# Side-chain substitutions in a minibinder against a DUF6894 domain

A tryptophan, set in a helix among acidic side chains and facing a short run of hydrophobic strand and loop residues, distinguishes this site on the DUF6894 domain-containing protein from Caulobacterales. All structures and changes in binding described here were computed, and none was measured.

Target sequence: MRYFFQLSDGHVLTDDEGEVFDNLDSAKVEAARIAGEWLRDNADEFAHEGTLLVEVLDERRAVLATVAVEANAPTGTVH

Starting 90-residue minibinder: MSSRERRILLTALWRAQKVAKELGMSYSLSELRELLGLRVEARPRGGDDDDYRDTITITVKRYSDDVDELVRALARRLRARGIRVIVDYV

A model of the two together, with the target as the first chain:
Amino acid sequence: MRYFFQLSDGHVLTDDEGEVFDNLDSAKVEAARIAGEWLRDNADEFAHEGTLLVEVLDERRAVLATVAVEANAPTGTVH
Amino acid sequence: MSSRERRILLTALWRAQKVAKELGMSYSLSELRELLGLRVEARPRGGDDDDYRDTITITVKRYSDDVDELVRALARRLRARGIRVIVDYV
């Protein structure tokens, strides 16, 4: 099945090509790797934004899974 | 192409979109693929050479002053992350 990835870090960055994986779990592993590498390479931006999402989408652009990373106040009390 | 290479390519194109937006340009991923050819040579992080780096070759498929400015800014951002960047004007 073809899966598409979308990254949100204050901007929404879409994937129009996608990649074929055997199953959703394999696509979720790839999303986790995308998130990790983006964090490593964009740590300053992430510290400022506080949130990074990498979503796994199907061909209809329905969200099948989300990898979420947050660096916010421990309580989550944000005004 | 390996999954690692595909990932490097996708994230480089995403960086290109962000750089373009910072420069006042708006390109979709599809438009960027038409303007630029990106080729990646990814190396395992546990490679034998201390100076080992991933390499991205950016080929300018359609030249314009805007595309040239974009490519220069993109290359600078990628090099700051330790990526070797080769720019090839066709």

In the starting model, binder helix 1 lay across that tryptophan, target W38, while helices 2 and 3 met acidic residues on either side. Each variant was built on and compared with the baseline, meaning the best design up to that point. Substitutions always refer to the binder.

## The central patch and its flanks

In silico, the affinity of W14I/L29A fell far below that of the starting baseline. Binder W14 had packed against target F5, L7, L13, T14, I34 and W38 and hydrogen-bonded to the T14 backbone, while binder L29 had rested on target D15 and D16. The variant could not be placed reliably. Both replacements were smaller, so lost packing was a plausible cause.

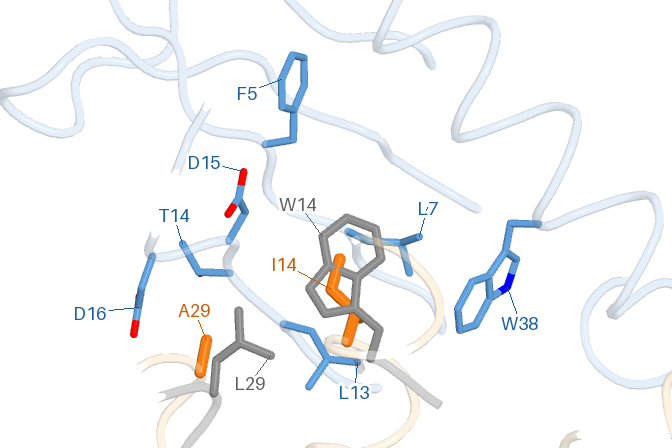
W14I/L29A near target F5, L7, D16 and W38, with old side chains in gray, new ones in orange and target residues in blue. These views use one predicted model apiece and draw its polar contacts as dashes; the discussion ignores those that don't recur across predictions.

Q17H/R33L probably impaired binding severely. Binder Q17 had only grazed target L13 and T14, but binder R33 had formed salt bridges with target D16 and E17, which leucine cannot make. No dependable model of the complex emerged, and the two effects could not be separated.

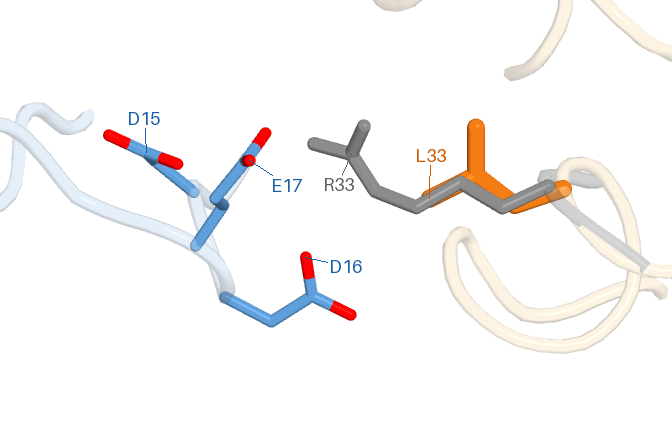
R33L beside target D15, D16 and E17, with the variant superimposed on the earlier design's pose.

The affinity of Q17N/R45K was estimated to be much lower than the baseline's. Binder Q17 lay at the margin of the interface, and R45, in a binder loop, had no persistent contact. These contacts did not explain why two conservative substitutions left the binding mode uncertain.

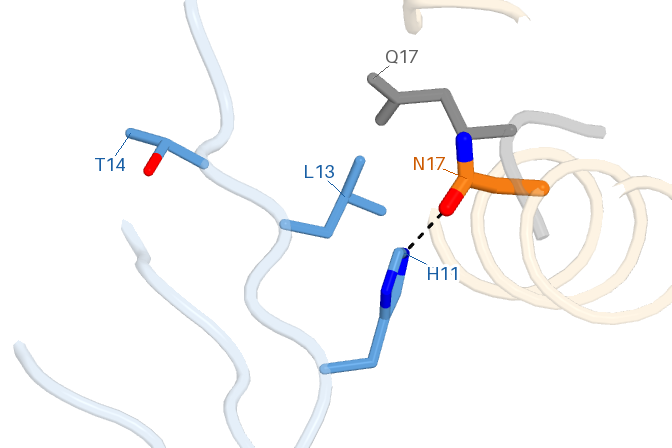
Q17N near target H11, L13 and T14.

With L10M/R77D, binding was expected to decrease sharply. Binder L10 had packed against target D15, and binder R77 had paired with target E45. The variant's position on the target was unresolved. An aspartate facing E45 would turn attraction into repulsion, although the more flexible methionine may also have contributed.

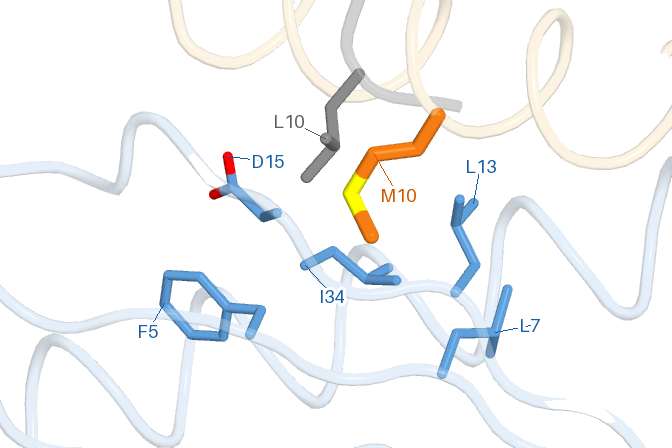
L10M among target F5, L7, L13, D15 and I34.

Predicted affinity improved with T11L/W14F, which became the baseline. Binder T11 had touched only target W38, whereas leucine packed against E37 as well. Binder F14 kept tryptophan's contacts with target F5, L7, L13, T14 and W38, exchanged I34 for D15, and gave up the hydrogen bond to the T14 backbone, which now bonded to binder Q17. A smaller ring beside a larger hydrophobic neighbor apparently suited the patch, though neither substitution was tested alone.

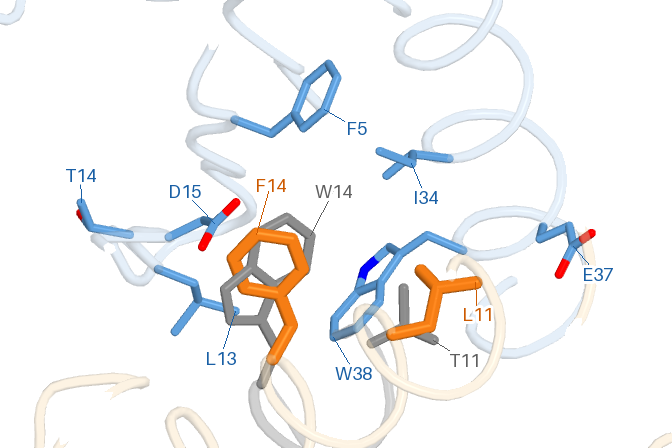
T11L/W14F against target F5, L13, I34, E37 and W38.

The modelled affinity of R7A/F14M declined steeply relative to the new baseline. Binder R7 had bridged to target E30 and E37 and packed along the target helix, and binder F14 had occupied the central patch. With both the charge and the ring removed, no reliable arrangement was found, and either loss could have been responsible.

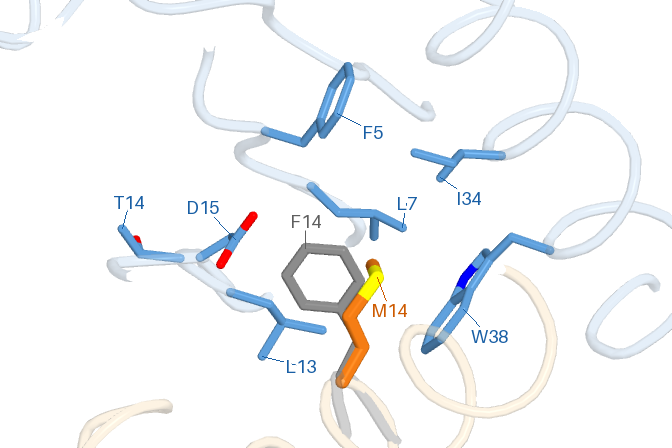
F14M near target F5, L7, L13 and W38, with the variant overlaid on the earlier design's pose.

## Helix 1 and the acidic rim

S3R/K21W probably made no difference to binding, and was not retained. Binder S3 had lacked a stable contact in this baseline, whereas arginine formed a salt bridge with target E19 and packed on F21 and E30. At binder position 21, tryptophan kept lysine's contact with target H11 but not with L13. Binder F14 also lost target F5, and Q17 its backbone hydrogen bond, so gains and losses may have cancelled.

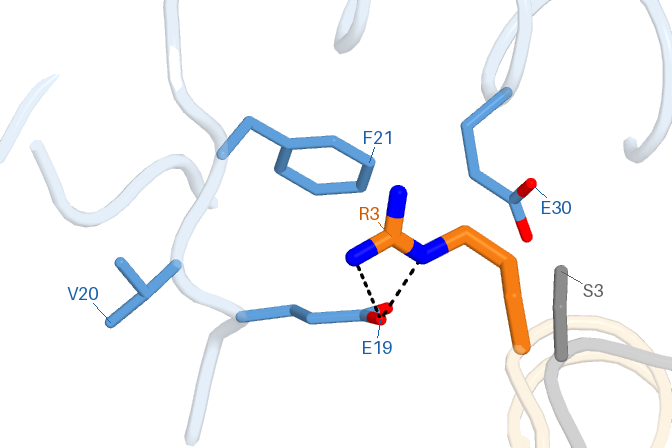
S3R beside target E19, V20, F21 and E30.

The affinity of L13K/A42P was estimated to exceed that of the baseline, which it replaced. Binder L13 had made no lasting contact, but lysine formed a salt bridge with target E17. Binder position 42, in a loop, stayed clear of the target with either residue. The new charge pair was the more evident explanation, despite the loss of hydrogen bonds from binder S28 and S30 to target D16, but proline may have helped by stiffening the loop.

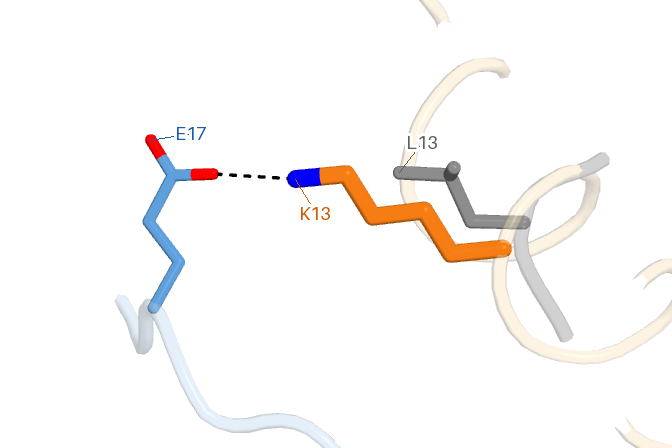
L13K and target E17.

Binding was expected to increase with S3R/R15L, and both substitutions were carried forward. Where serine had only brushed target E30, binder R3 again paired with target E19 and packed on F21 and E30. Binder L15 kept arginine's packing on target W38 while giving up a salt bridge to D41 and a hydrogen bond to N42. Those polar contacts thus appeared dispensable here. Because S3R had brought no net gain alongside K21W on an earlier baseline, the improvement could not be assigned to it alone.

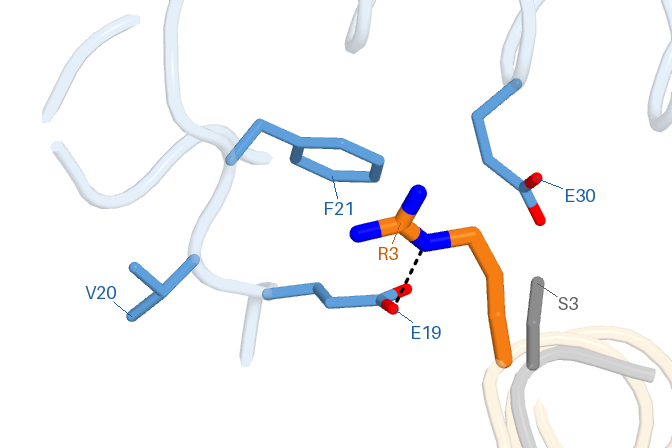
S3R with target E19, F21 and E30.

## Peripheral contacts and binder loops

R33I/R81Q was classed as compromising predicted affinity. Isoleucine lost the salt bridge from binder R33 to target D16 and made no replacement contact. Binder Q81 still packed on target D41 and gained a hydrogen bond to N42, but lacked arginine's salt bridge and backbone hydrogen bond to D41. The pairing of binder K13 with target E17 also disappeared. Removing positive charge from both flanks presumably weakened attraction to the acidic surface.

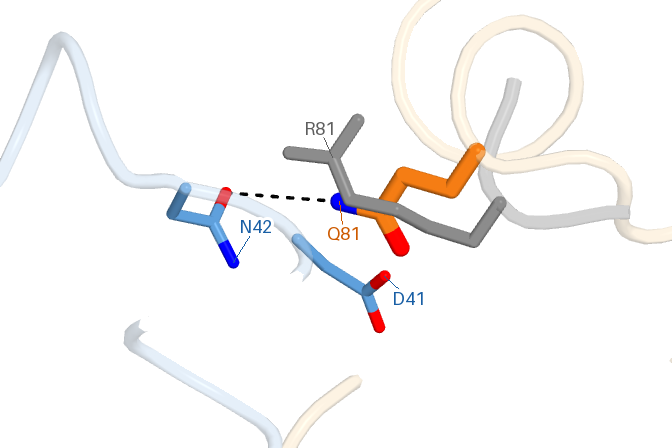
R81Q beside target D41 and N42.

In silico, K13E/L15F bound far more weakly than the baseline. Glutamate abolished the salt bridge from binder position 13 to target E17 and only skimmed target L13. Binder F15 packed on target W38, as leucine had, without finding a new partner, and binder F14 lost target F5 and T14. An added negative charge near the acidic loop was a likely liability, although the bulkier ring might also have disturbed the helix's seating.

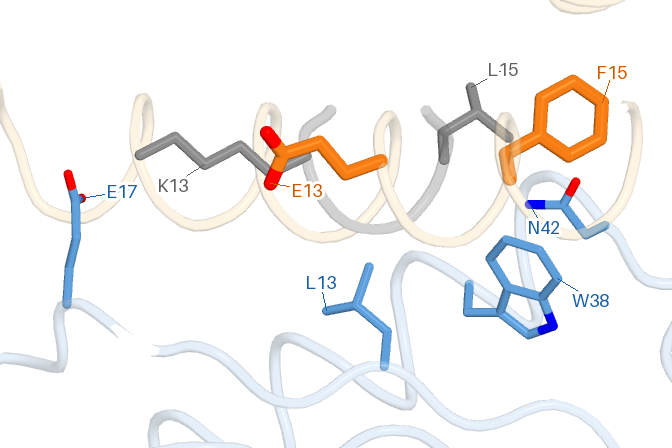
K13E/L15F near target L13, E17, W38 and N42.

M25I/D48R probably left binding unchanged, and the baseline was kept. Both positions lay in binder loops and had no sustained target contact before or after substitution. Added positive charge away from the interface seemed to offer little, even against an acidic target.

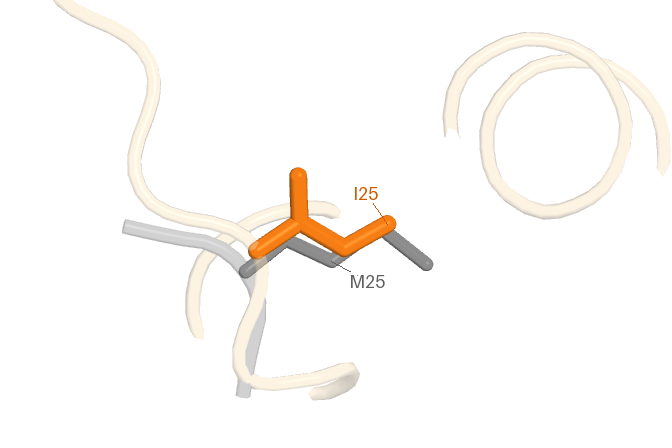
M25I, with no target residue close enough to be drawn.

## Helix 1 along the target's strands and loop

The affinity of K13L/K21R was estimated to be lower than the baseline's. Restoring leucine at binder position 13 removed the salt bridge to target E17, although binder R33 picked up that partner. Binder R21 kept lysine's contact with target H11 and traded packing on L13 for a hydrogen bond to the V12 backbone. Binder L10 and F14 both lost target F5. The result was consistent with a useful role for K13, without isolating it.

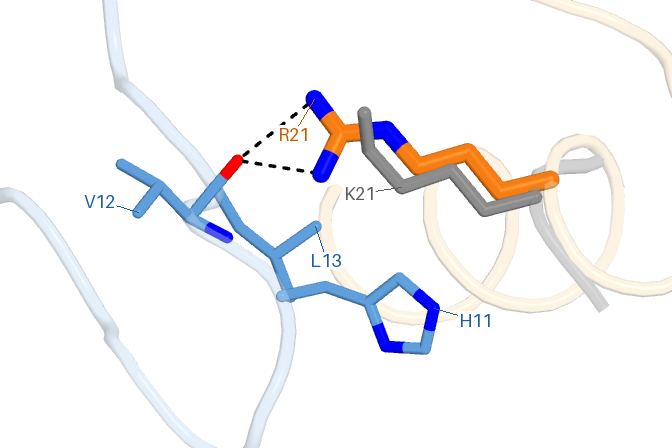
K21R beside target H11, V12 and L13.

With L10R/K13N, binding was expected to stay level, and neither substitution was adopted. Binder L10 had packed on target F5 and D15. Arginine preserved the F5 contact and formed salt bridges with target D15, E19 and E30, while binder N13 lost the link to target E17. New charge pairs at one position may have compensated for the loss at the other, suggesting that K13 was replaceable in this setting.

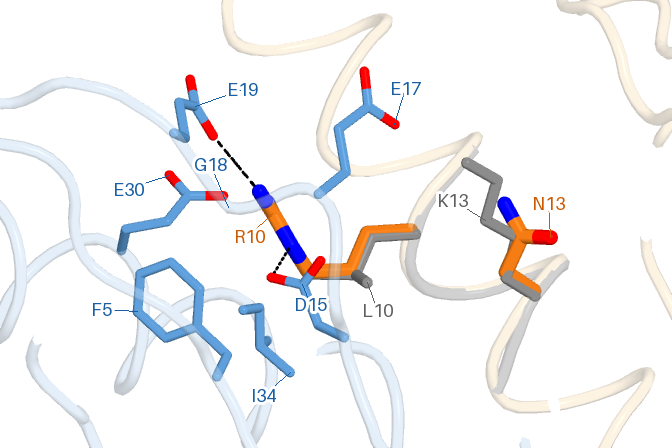
L10R/K13N near target F5, D15, E17, E19 and E30.

## The hydrophobic center and the target helix

Predicted affinity was heavily compromised by R3K/F14I. Binder K3 lost arginine's salt bridge to target E19 and its packing on F21 and E30, and lay near the like-charged target R33. Binder I14 retained target L7, L13 and W38 but no longer reached F5, T14 or D15. Both replacements were shorter, and each gave up contacts that plausibly mattered.

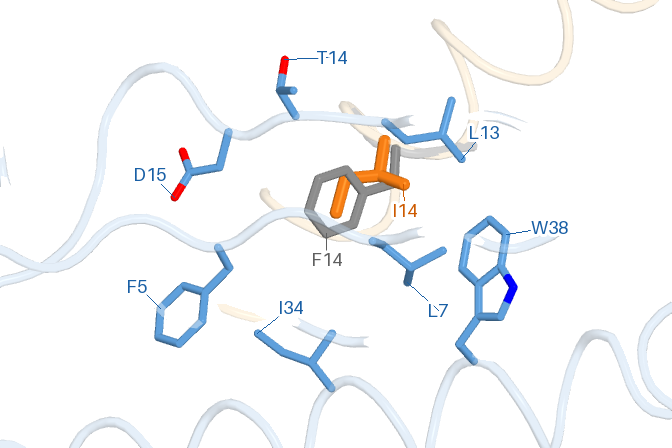
F14I among target F5, L7, L13, T14, D15 and W38.

The computed affinity of L11F/F14M dropped far below the baseline's. Binder F11 stayed on target W38 but shifted from E37 to D41, and binder R7 lost its salt bridge to target E37. Binder M14 still reached target F5, L7, L13 and W38, though not T14 or D15. A ring at position 11 evidently did not make up for its removal at position 14, and may itself have displaced R7.

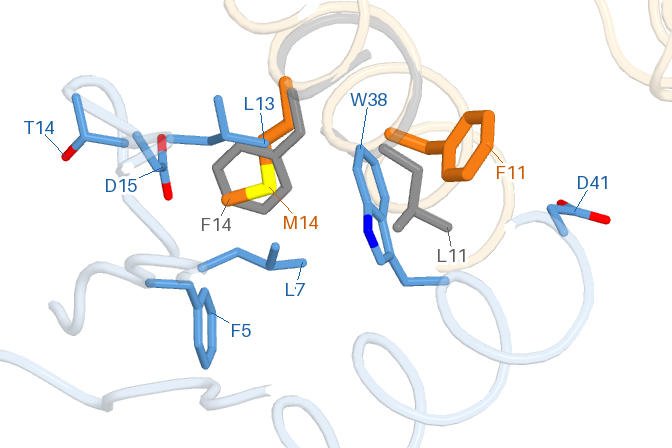
L11F/F14M near target F5, L7, L13, W38 and D41.

R7Q/F14I probably weakened binding greatly. Glutamine could not reproduce the salt bridges from binder R7 to target E30 and E37, and isoleucine lacked the broad face of binder F14. The complex could not be modelled with confidence. As with R7A/F14M, the simultaneous change at position 14 obscured the arginine's own contribution.

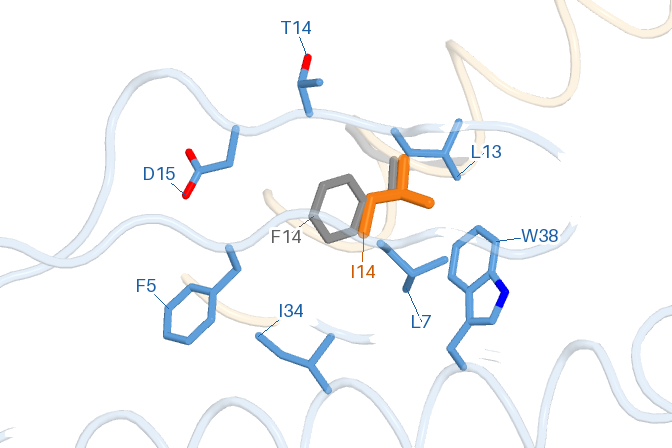
F14I near target F5, L7, L13 and W38, with the variant placed on the earlier design's pose.

The affinity of L10I/F14L was estimated to be below the baseline's. Binder I10 packed on target F5 and D15 just as leucine had. Binder L14 held target L7, L13, T14 and W38 but lost F5 and D15, making it the likelier cause. The decline was milder than with other aliphatic residues at position 14, perhaps because leucine kept the T14 contact and suits a helix, although the accompanying substitutions differed.

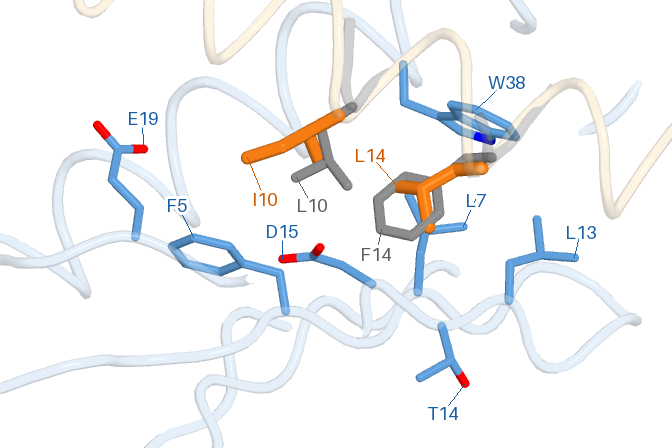
L10I/F14L near target F5, L7, L13, T14, D15 and W38.

With F14V/K21Q, binding was expected to decrease substantially. Binder V14 touched only target L7, L13 and W38, having lost F5, T14 and D15. Binder Q21 kept lysine's contact with target H11 but not with L13. Valine was probably too small to span the patch, and its branching next to the backbone is also unfavorable in a helix.

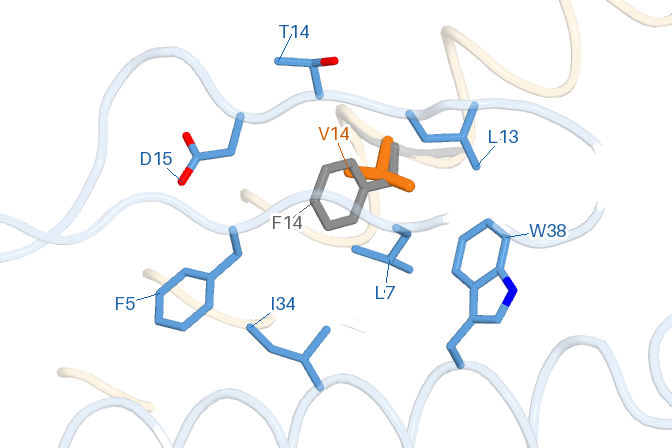
F14V among target F5, L7, L13, T14, D15 and W38.

## The complete interface

The best design was the baseline established by S3R/R15L, which carried S3R/T11L/L13K/W14F/R15L/A42P relative to the start. Its predicted binding was far stronger than that of the starting design, and its interface was modelled with confidence.

Final sequence: MSRRERRILLLAKFLAQKVAKELGMSYSLSELRELLGLRVEPRPRGGDDDDYRDTITITVKRYSDDVDELVRALARRLRARGIRVIVDYV

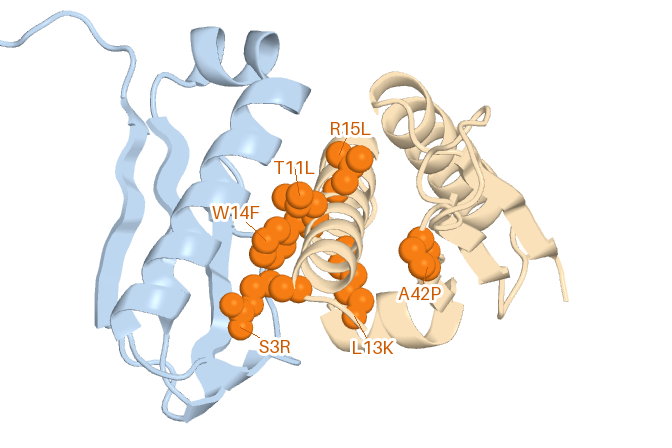
The final complex, with the target in pale blue, the binder in pale orange and side chains that differ from the start as orange spheres.

The predictions favored a helix with a hydrophobic center and positively charged borders. At the center, they favored an aromatic ring at binder position 14, spanning target F5, L7, L13, T14, D15 and W38. Phenylalanine served in the best design, with leucines at binder positions 11 and 15 covering target W38. Binder position 10, against target F5, accepted leucine or, together with K13N, arginine.

Around this center, the favored design paired long basic side chains with the target's carboxylates. Binder R3 and R6 met target E19, binder R7 met target E30 and E37, binder K13 met target E17, and binder K18 met target D9 and E45. From the other helices, binder R33, R77 and R81 reached target D16, E45 and D41, respectively. Not every polar contact was needed, as the retention of R15L showed.

The predictions disfavored aliphatic residues at binder position 14, acidic residues facing target E17 or E45, and removal of the flanking arginines. Variants with a shorter residue at binder position 3 or a replacement for Q17 also fared poorly, as did those with phenylalanine at position 11 or 15. Because every variant combined two substitutions, these preferences remained inferences, best supported at position 14, where the same pattern recurred with different partners.